The binder covers a patch of YahA made mostly of β-strands and the loops beside them, where hydrophobic side chains lie among polar and positively charged ones. It is a 70-residue minibinder that meets this surface with strands and loops of its own.

The YahA target sequence: MENHAKFVATEILNQLGGNRFIAMTGAKNFACFDENGESGLCFRLPSNFAMKGINLVKIKLTFSDTYLVTFSRVRGATVKEISKFDNIYCDQLECLFNEQTGLATRL

The starting binder sequence: MSERKKRKMKELIKELRENVEVLAVDFDPEYEVTEVWVDSKDVSLAKEIVKKRGAKYLAYTTLIIARFDN

Predicted starting complex, target first:
Amino acid sequence: MENHAKFVATEILNQLGGNRFIAMTGAKNFACFDENGESGLCFRLPSNFAMKGINLVKIKLTFSDTYLVTFSRVRGATVKEISKFDNIYCDQLECLFNEQTGLATRL
Amino acid sequence: MSERKKRKMKELIKELRENVEVLAVDFDPEYEVTEVWVDSKDVSLAKEIVKKRGAKYLAYTTLIIARFDN
């Protein structure tokens, strides 16, 4: 199970663009997680980079083999959910991220 | 942040690093909170350590946000 969560998280990052994504967005603090058998990737964006103060992103591979993507704002000890999208396929991740954050992921 | 709170935070982070896999630590001076990212297997133990040390905290997946009140 531990290796599965790492595998899923790595696959998500690759689907977002890997090192290009990191360079373009400043994304950091990547962590894999597992929630009752559904694994995913969570990471930070630099404060005040994205629209609506979005600075925390969570992408979970659900049992339906689609992603649940949550965009949040962390300020101090408060996490506020800004938006959440279910039934997202891997080829939609980059576009969804761009639309919600306003950050370019490609040159 | 007071010297007492700085010392408590330093001791908390030290204990976390000794007992869990810490992936990242970021301090927010505006809110005087520390963000600690831990490996998913360690979230429960990290919460126990933070609570034992008397910090207030919020947990969001593998992110733990901690602060000490006066």
């Amino acid at each position: 199970m531990e290796n599965h969560a790492k595998f899923v998280a790595t696959e998500i990052l690759n689907q977002l663009g890997g090192n290009r994504f990191i360079a373009m967005t400043g994304a950091k603090n990547f962590a894999c997680f597992d929630e009752n058998g559904e694994s995913g990737l969570c990471f930070r964006l630099p404060s005040n980079f994205a629209m609506k103060g979005i600075n925390l992103v969570k992408i979970k591979l659900t049992f339906s083999d689609t992603y649940l993507v949550t965009f949040s704002r962390v300020r101090g000890a408060t996490v506020k959910e800004i938006s959440k999208f279910d039934n997202i396929y891997c080829d939609q991740l980059e576009c969804l991220f761009n639309e919600q954050t306003g950050l370019a992921t490609r040159l | 942040m007071s010297e007492r709170k700085k010392r408590k935070m330093k001791e908390l982070i030290k204990e976390l690093r000794e007992n869990v896999e810490v992936l990242a630590v970021d301090f927010d001076p505006e809110y005087e909170v520390t963000e600690v990212w831990v490996d998913s297997k360690d979230v429960s133990l990290a919460k126990e350590i933070v609570k034992k040390r008397g910090a207030k905290y919020l947990a969001y997946t593998t992110l733990i946000i901690a602060r000490f009140d006066n």

However plausible they look, all the structures and binding effects here are computed, not measured. Each trial makes one mutation in the incumbent, the best design so far.

## Trial 1: D28→T

Binder D28, on the first strand, only grazes target G76. How should D28→T rank against the incumbent?

Below it, in predicted binding. Threonine makes no lasting target contact, although binder L58 now meets target V79. The contacts do not explain the loss, and D28 stays.

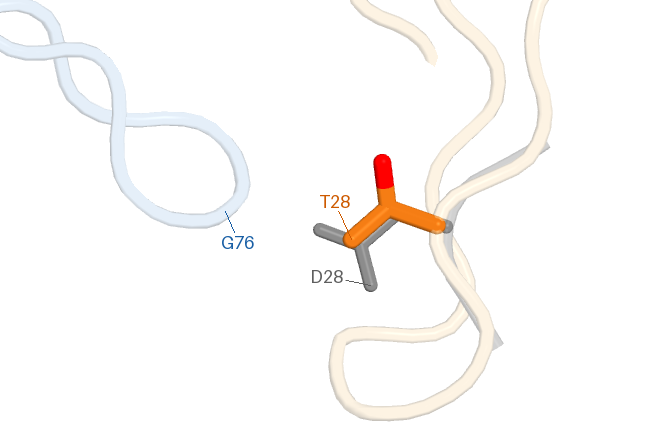
D28→T near target G76, with the old side chain gray, the new one orange and target residues blue. In every panel, a dashed line is a polar contact in that particular model; the text follows the consensus of the predictions, so the two can differ.

## Trial 2: Y31→R

Binder Y31, in a loop, rests against target R75 and G76. Should we expect Y31→R to bind worse than the incumbent?

Yes, far worse, by prediction. The variant cannot be placed reliably on the target, so its contacts are unknown. Repulsion between the new arginine and target R75 is a plausible cause.

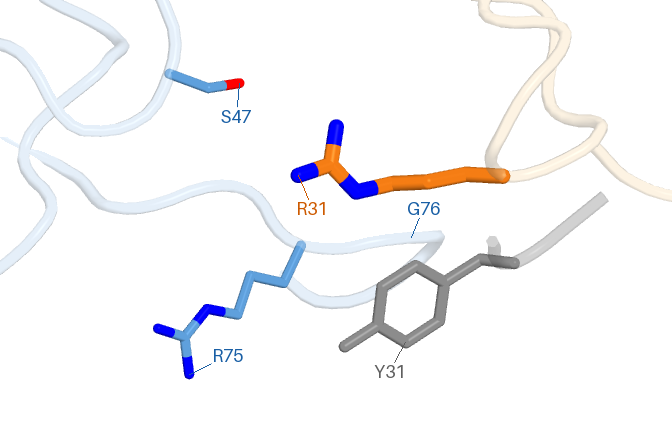
Y31→R with target S47, R75 and G76.

## Trial 3: A24→V

On the first strand, binder A24 sits against target N29. Up, down or flat: where does binding go after A24→V?

Sharply down, the prediction says, and no trustworthy bound arrangement emerges. Valine's two extra methyl groups may not fit where alanine does.

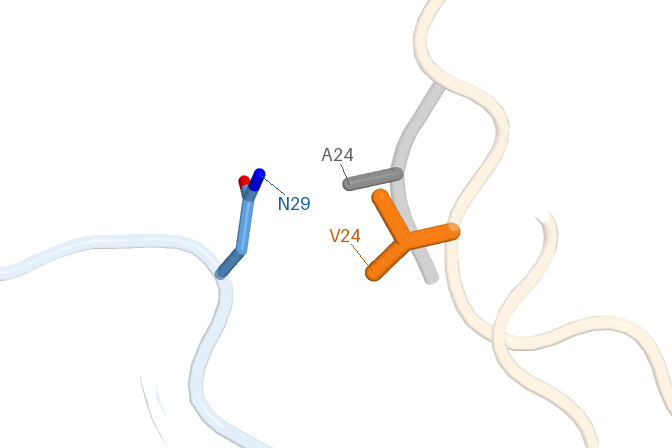
A24→V beside target N29.

## Trial 4: T62→F

Binder T62 lies in a loop against target A31. If we were ordering designs, would T62→F be a better or worse choice than the incumbent?

Worse; predicted binding drops steeply. There is no dependable model of this complex, but a phenyl ring is probably too bulky so near the target's strand.

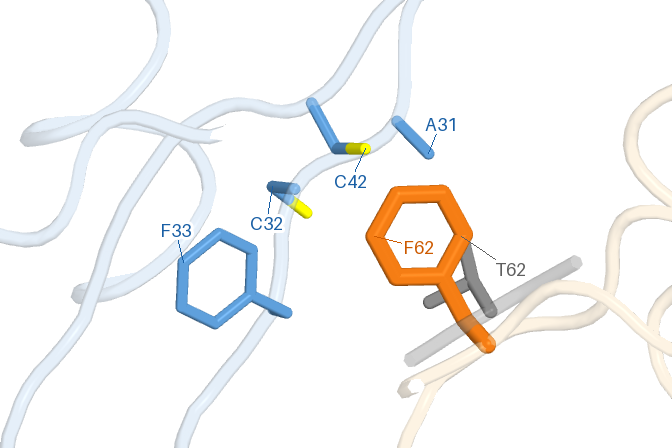
T62→F with target A31, C32, F33 and C42.

## Trial 5: R67→Y

Binder R67, on the fourth strand, has no settled contact with the target. What does R67→Y do to the bound state?

The modelled bound state is greatly stabilised. Tyrosine lies against target A77, and its ring may cover that small nonpolar side chain better than a flexible, charged arginine can. R67→Y is carried forward.

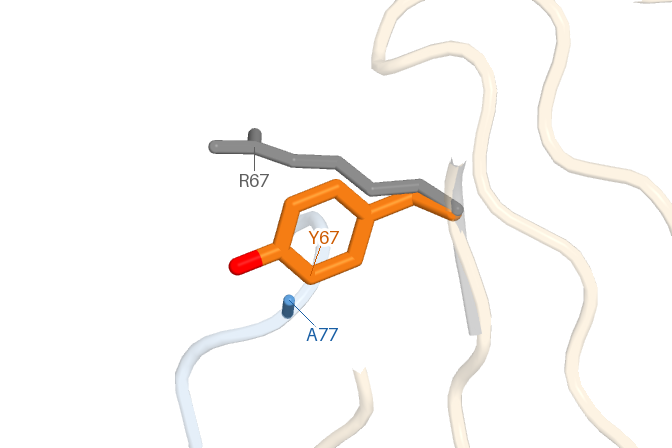
R67→Y beside target A77.

## Trial 6: L63→Y

Also on the fourth strand, binder L63 touches target L56. What is the binding outcome of L63→Y?

A large predicted reduction. Yet tyrosine keeps target L56, reaches target V74 and hydrogen-bonds to target R44, while binder I65 picks up target G76. Added contacts need not mean a better fit: the larger, more polar side chain may disturb a snug pairing of leucines.

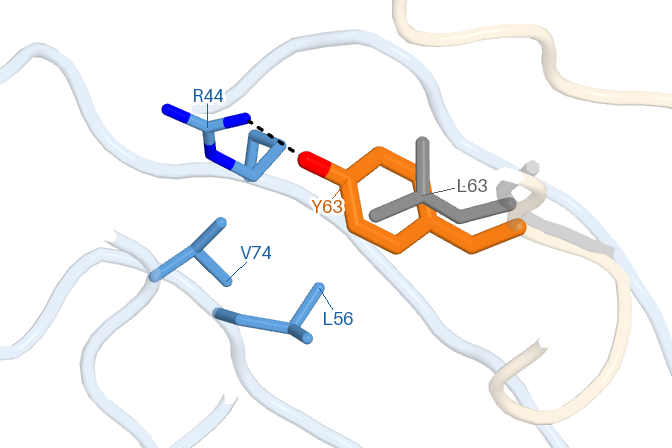
L63→Y with target R44, L56 and V74.

## Trial 7: T62→N

In the incumbent, binder T62 just brushes target A31, C32 and F33. Where should T62→N rank?

Above the incumbent, in computed binding. Asparagine settles against target A31 and hydrogen-bonds to the backbone of target C32. Binder S40 now meets target F33, and binder T61 gains a hydrogen bond to target K58 and contact with target C42, which binder Y60 gives up. A compact amide seems to suit this backbone where a phenyl ring does not. T62→N joins the incumbent.

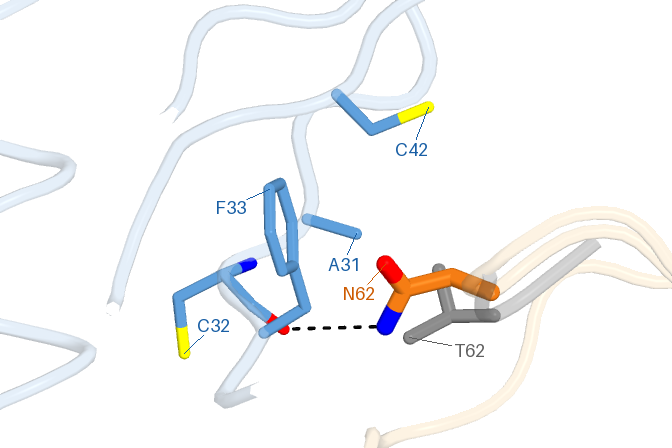
T62→N with target A31, C32, F33 and C42.

## Trial 8: K5→Q

Binder K5, in the first helix, makes no persistent target contact. In choosing what to keep, should we expect K5→Q to bind worse?

No, it is predicted to bind about as well. Glutamine does not engage the target either, which probably explains the tie. K5 stays.

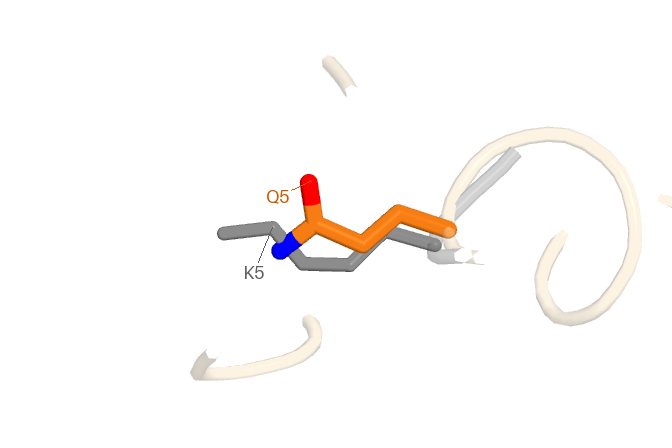
K5→Q, with no target residue close enough to be drawn.

## Trial 9: Y60→F

On the third strand, binder Y60 lies against target L56, K58 and V79. Is binding up, down or flat after Y60→F?

Flat, as computed. Phenylalanine keeps those partners and adds target C42, suggesting that the ring matters more than the hydroxyl. The incumbent stands.

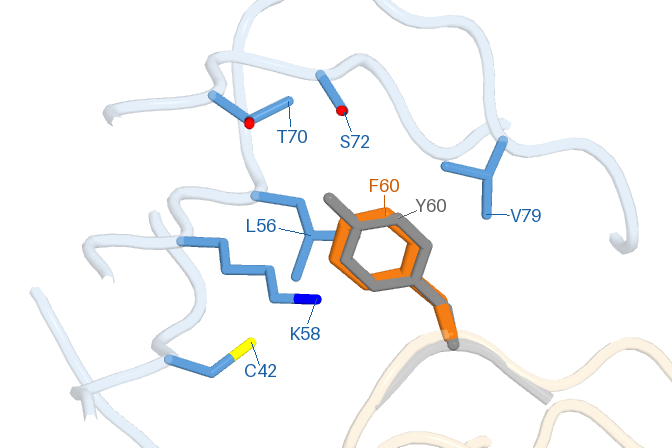
Y60→F among target C42, L56, K58 and V79.

## Trial 10: I65→S

Binder I65, on the fourth strand, touches target A77. Would ordering I65→S get us a better or a worse binder?

Neither; expected binding is about the same. Serine still touches target A77, and binder L58 now does too, perhaps making up for the lost bulk. I65 is retained.

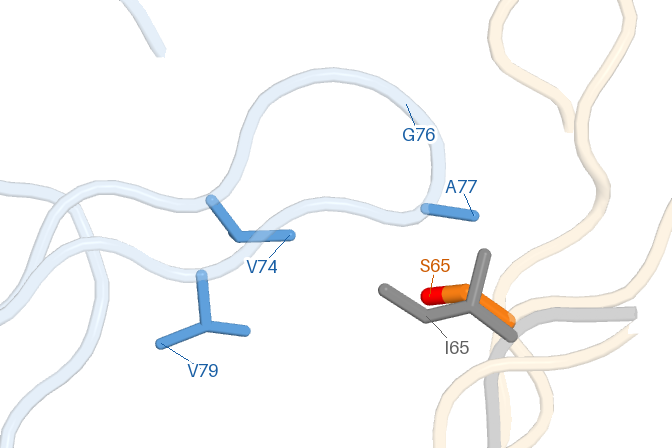
I65→S with target V74, G76, A77 and V79.

## Trial 11: Y31→W

Binder Y31 still leans on target R75 and G76. How would you describe the effect of Y31→W on the bound state?

Its predicted stability is essentially unaltered. Tryptophan covers the same residues, so its larger ring apparently finds nothing more to hold. Y31 stays.

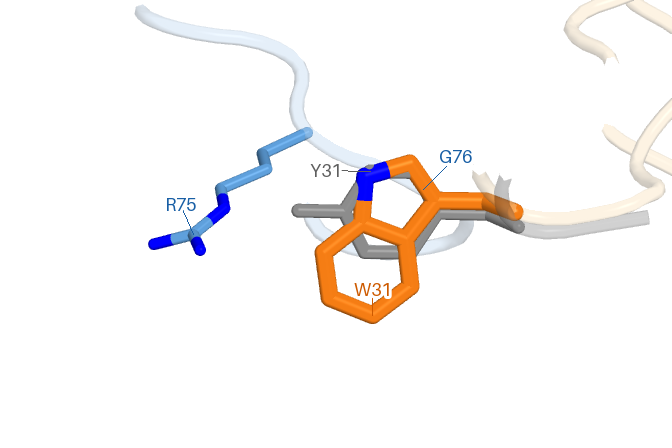
Y31→W beside target R75 and G76.

## Trial 12: V36→I

Binder V36 sits on the second strand without any regular target contact. What comes of V36→I?

No meaningful shift in predicted binding, and the mutation is set aside. Isoleucine also finds no partner. Side chains alternate sides along a strand, and binder E35 and W37 both face the target, so this one probably points away.

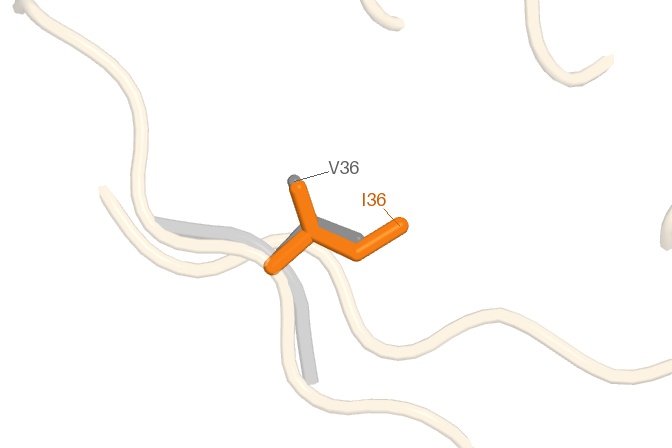
V36→I, with no target residue near enough to show.

## Trial 13: Y31→H

Y31→H puts a smaller ring where the binder's tyrosine meets target R75 and G76. How should it rank against the incumbent?

Level with it, by prediction, so the incumbent holds. Histidine touches only target G76, which suggests that contact with target R75 is dispensable.

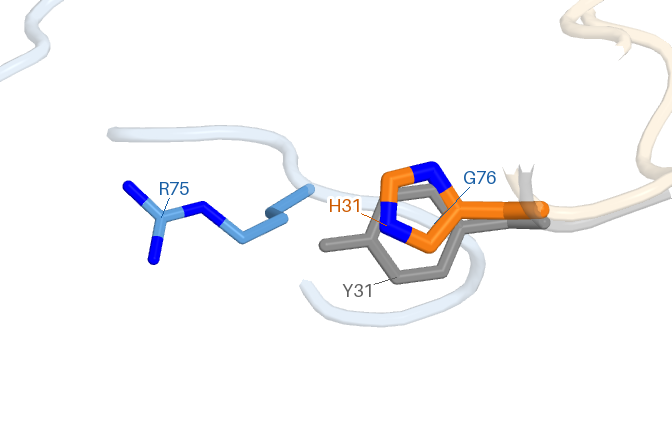
Y31→H beside target R75 and G76.

## Trial 14: S40→Y

Binder S40, in the second helix, touches target F33. As we sort our designs, should we expect S40→Y to bind worse?

No, it is predicted to bind better. Tyrosine spreads across target A5, C32, F33 and D34, probably burying surface that serine is too short to reach. S40→Y is carried forward.

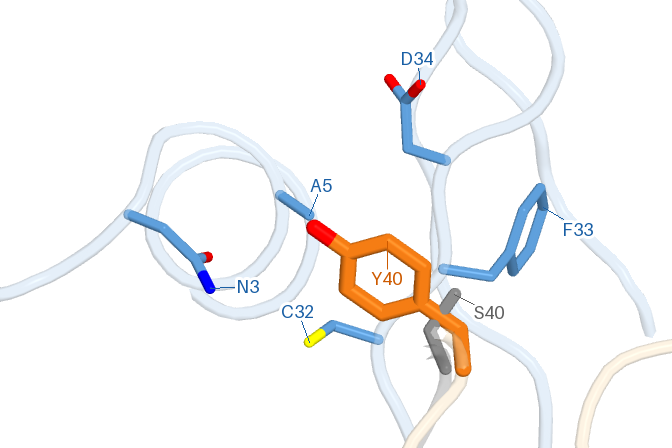
S40→Y with target N3, A5, C32, F33 and D34.

## Trial 15: Y31→L

Y31→L removes the binder's aromatic ring from beside target R75 and G76. Up, down or flat?

Predicted binding is flat, and tyrosine is kept. Leucine touches both target residues, so a ring seems unnecessary. With tryptophan and histidine also tolerated, charge is the likeliest reason that arginine fares badly, though its trial uses an earlier incumbent.

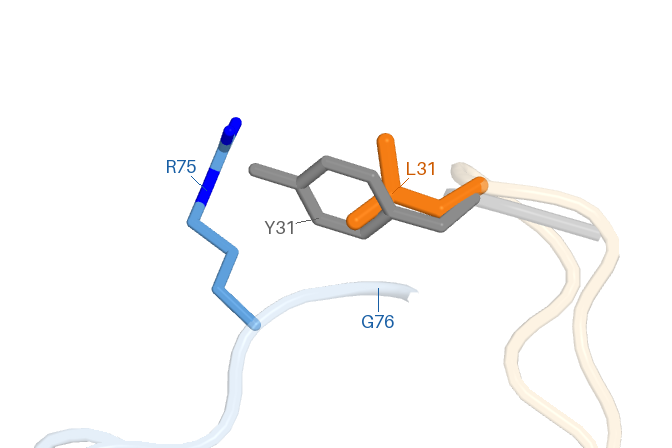
Y31→L beside target R75 and G76.

## Trial 16: T61→H

Binder T61, in a loop, nestles against target F33, C42 and K58, hydrogen-bonding to that lysine. Would T61→H be a better or worse design to order?

Much worse; computed binding falls heavily. Histidine keeps the contact and hydrogen bond with target K58 but loses target F33 and C42, and binder Y60 parts from target K58. The ring probably cannot tuck in as threonine does, and T61 stays.

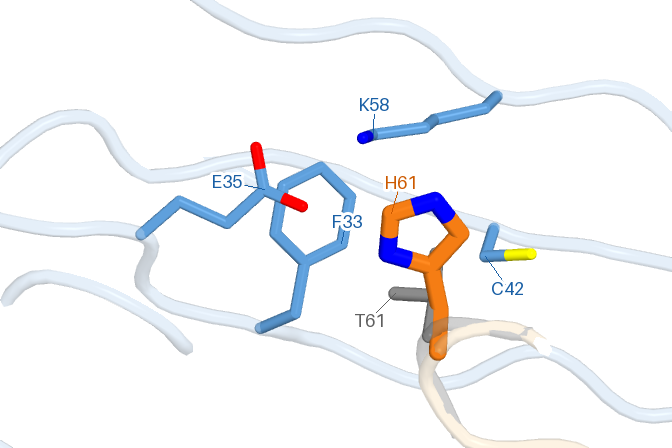
T61→H with target F33, E35, C42 and K58.

## Trial 17: D28→N

Binder D28 makes only glancing contact with target G76. How does D28→N affect the bound state?

Its modelled stability is about the same, so D28 remains. Asparagine forms no lasting target contact. Since losing the charge is tolerated here, threonine's earlier penalty may come from its branched shape.

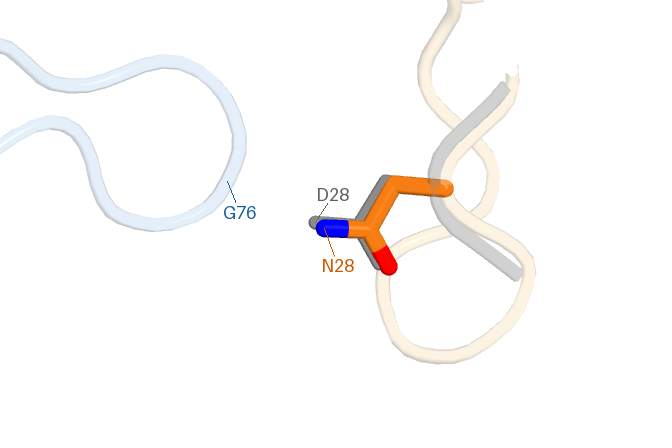
D28→N near target G76.

## The resulting design

The best design carries S40→Y/T62→N/R67→Y. It is predicted to bind far better than the starting binder, and its interface is modelled with confidence.

Its sequence: MSERKKRKMKELIKELRENVEVLAVDFDPEYEVTEVWVDYKDVSLAKEIVKKRGAKYLAYTNLIIAYFDN

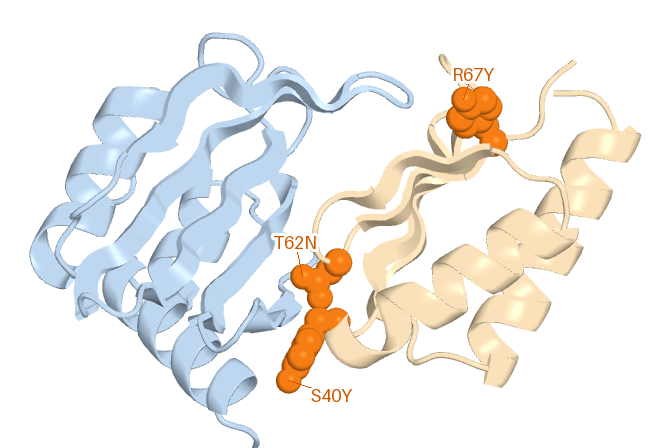
The whole final complex, with the target pale blue, the binder pale orange and the side chains of S40→Y/T62→N/R67→Y as orange spheres.

What, then, does YahA want from a binder? At the centre of the modelled interface, binder W37 lies across target N29, C42, F43, R44 and L56. Binder E35 forms a salt bridge with target R44, and binder D26 hydrogen-bonds to target N29. No trial alters these binder residues, so their importance is inferred from structure alone.

Around them, the predictions favor tyrosine at binder position 67, against target A77, and at position 40, over target F33 and its neighbours. They favor compact polar residues in the binder loop, with threonine at 61 and asparagine at 62, where it can bond to the target's backbone. Alanine suits binder position 24 and leucine suits 63. There is more freedom elsewhere in the binder: 60 accepts tyrosine or phenylalanine, 65 isoleucine or serine, 28 aspartate or asparagine, and 31 several sizeable, uncharged side chains.

The predictions disfavor arginine at binder position 31, next to target R75, and threonine at 28. They also weigh heavily against the bulkier replacements tried where the binder already seems to fit closely: valine at 24, histidine at 61, phenylalanine at 62 and tyrosine at 63.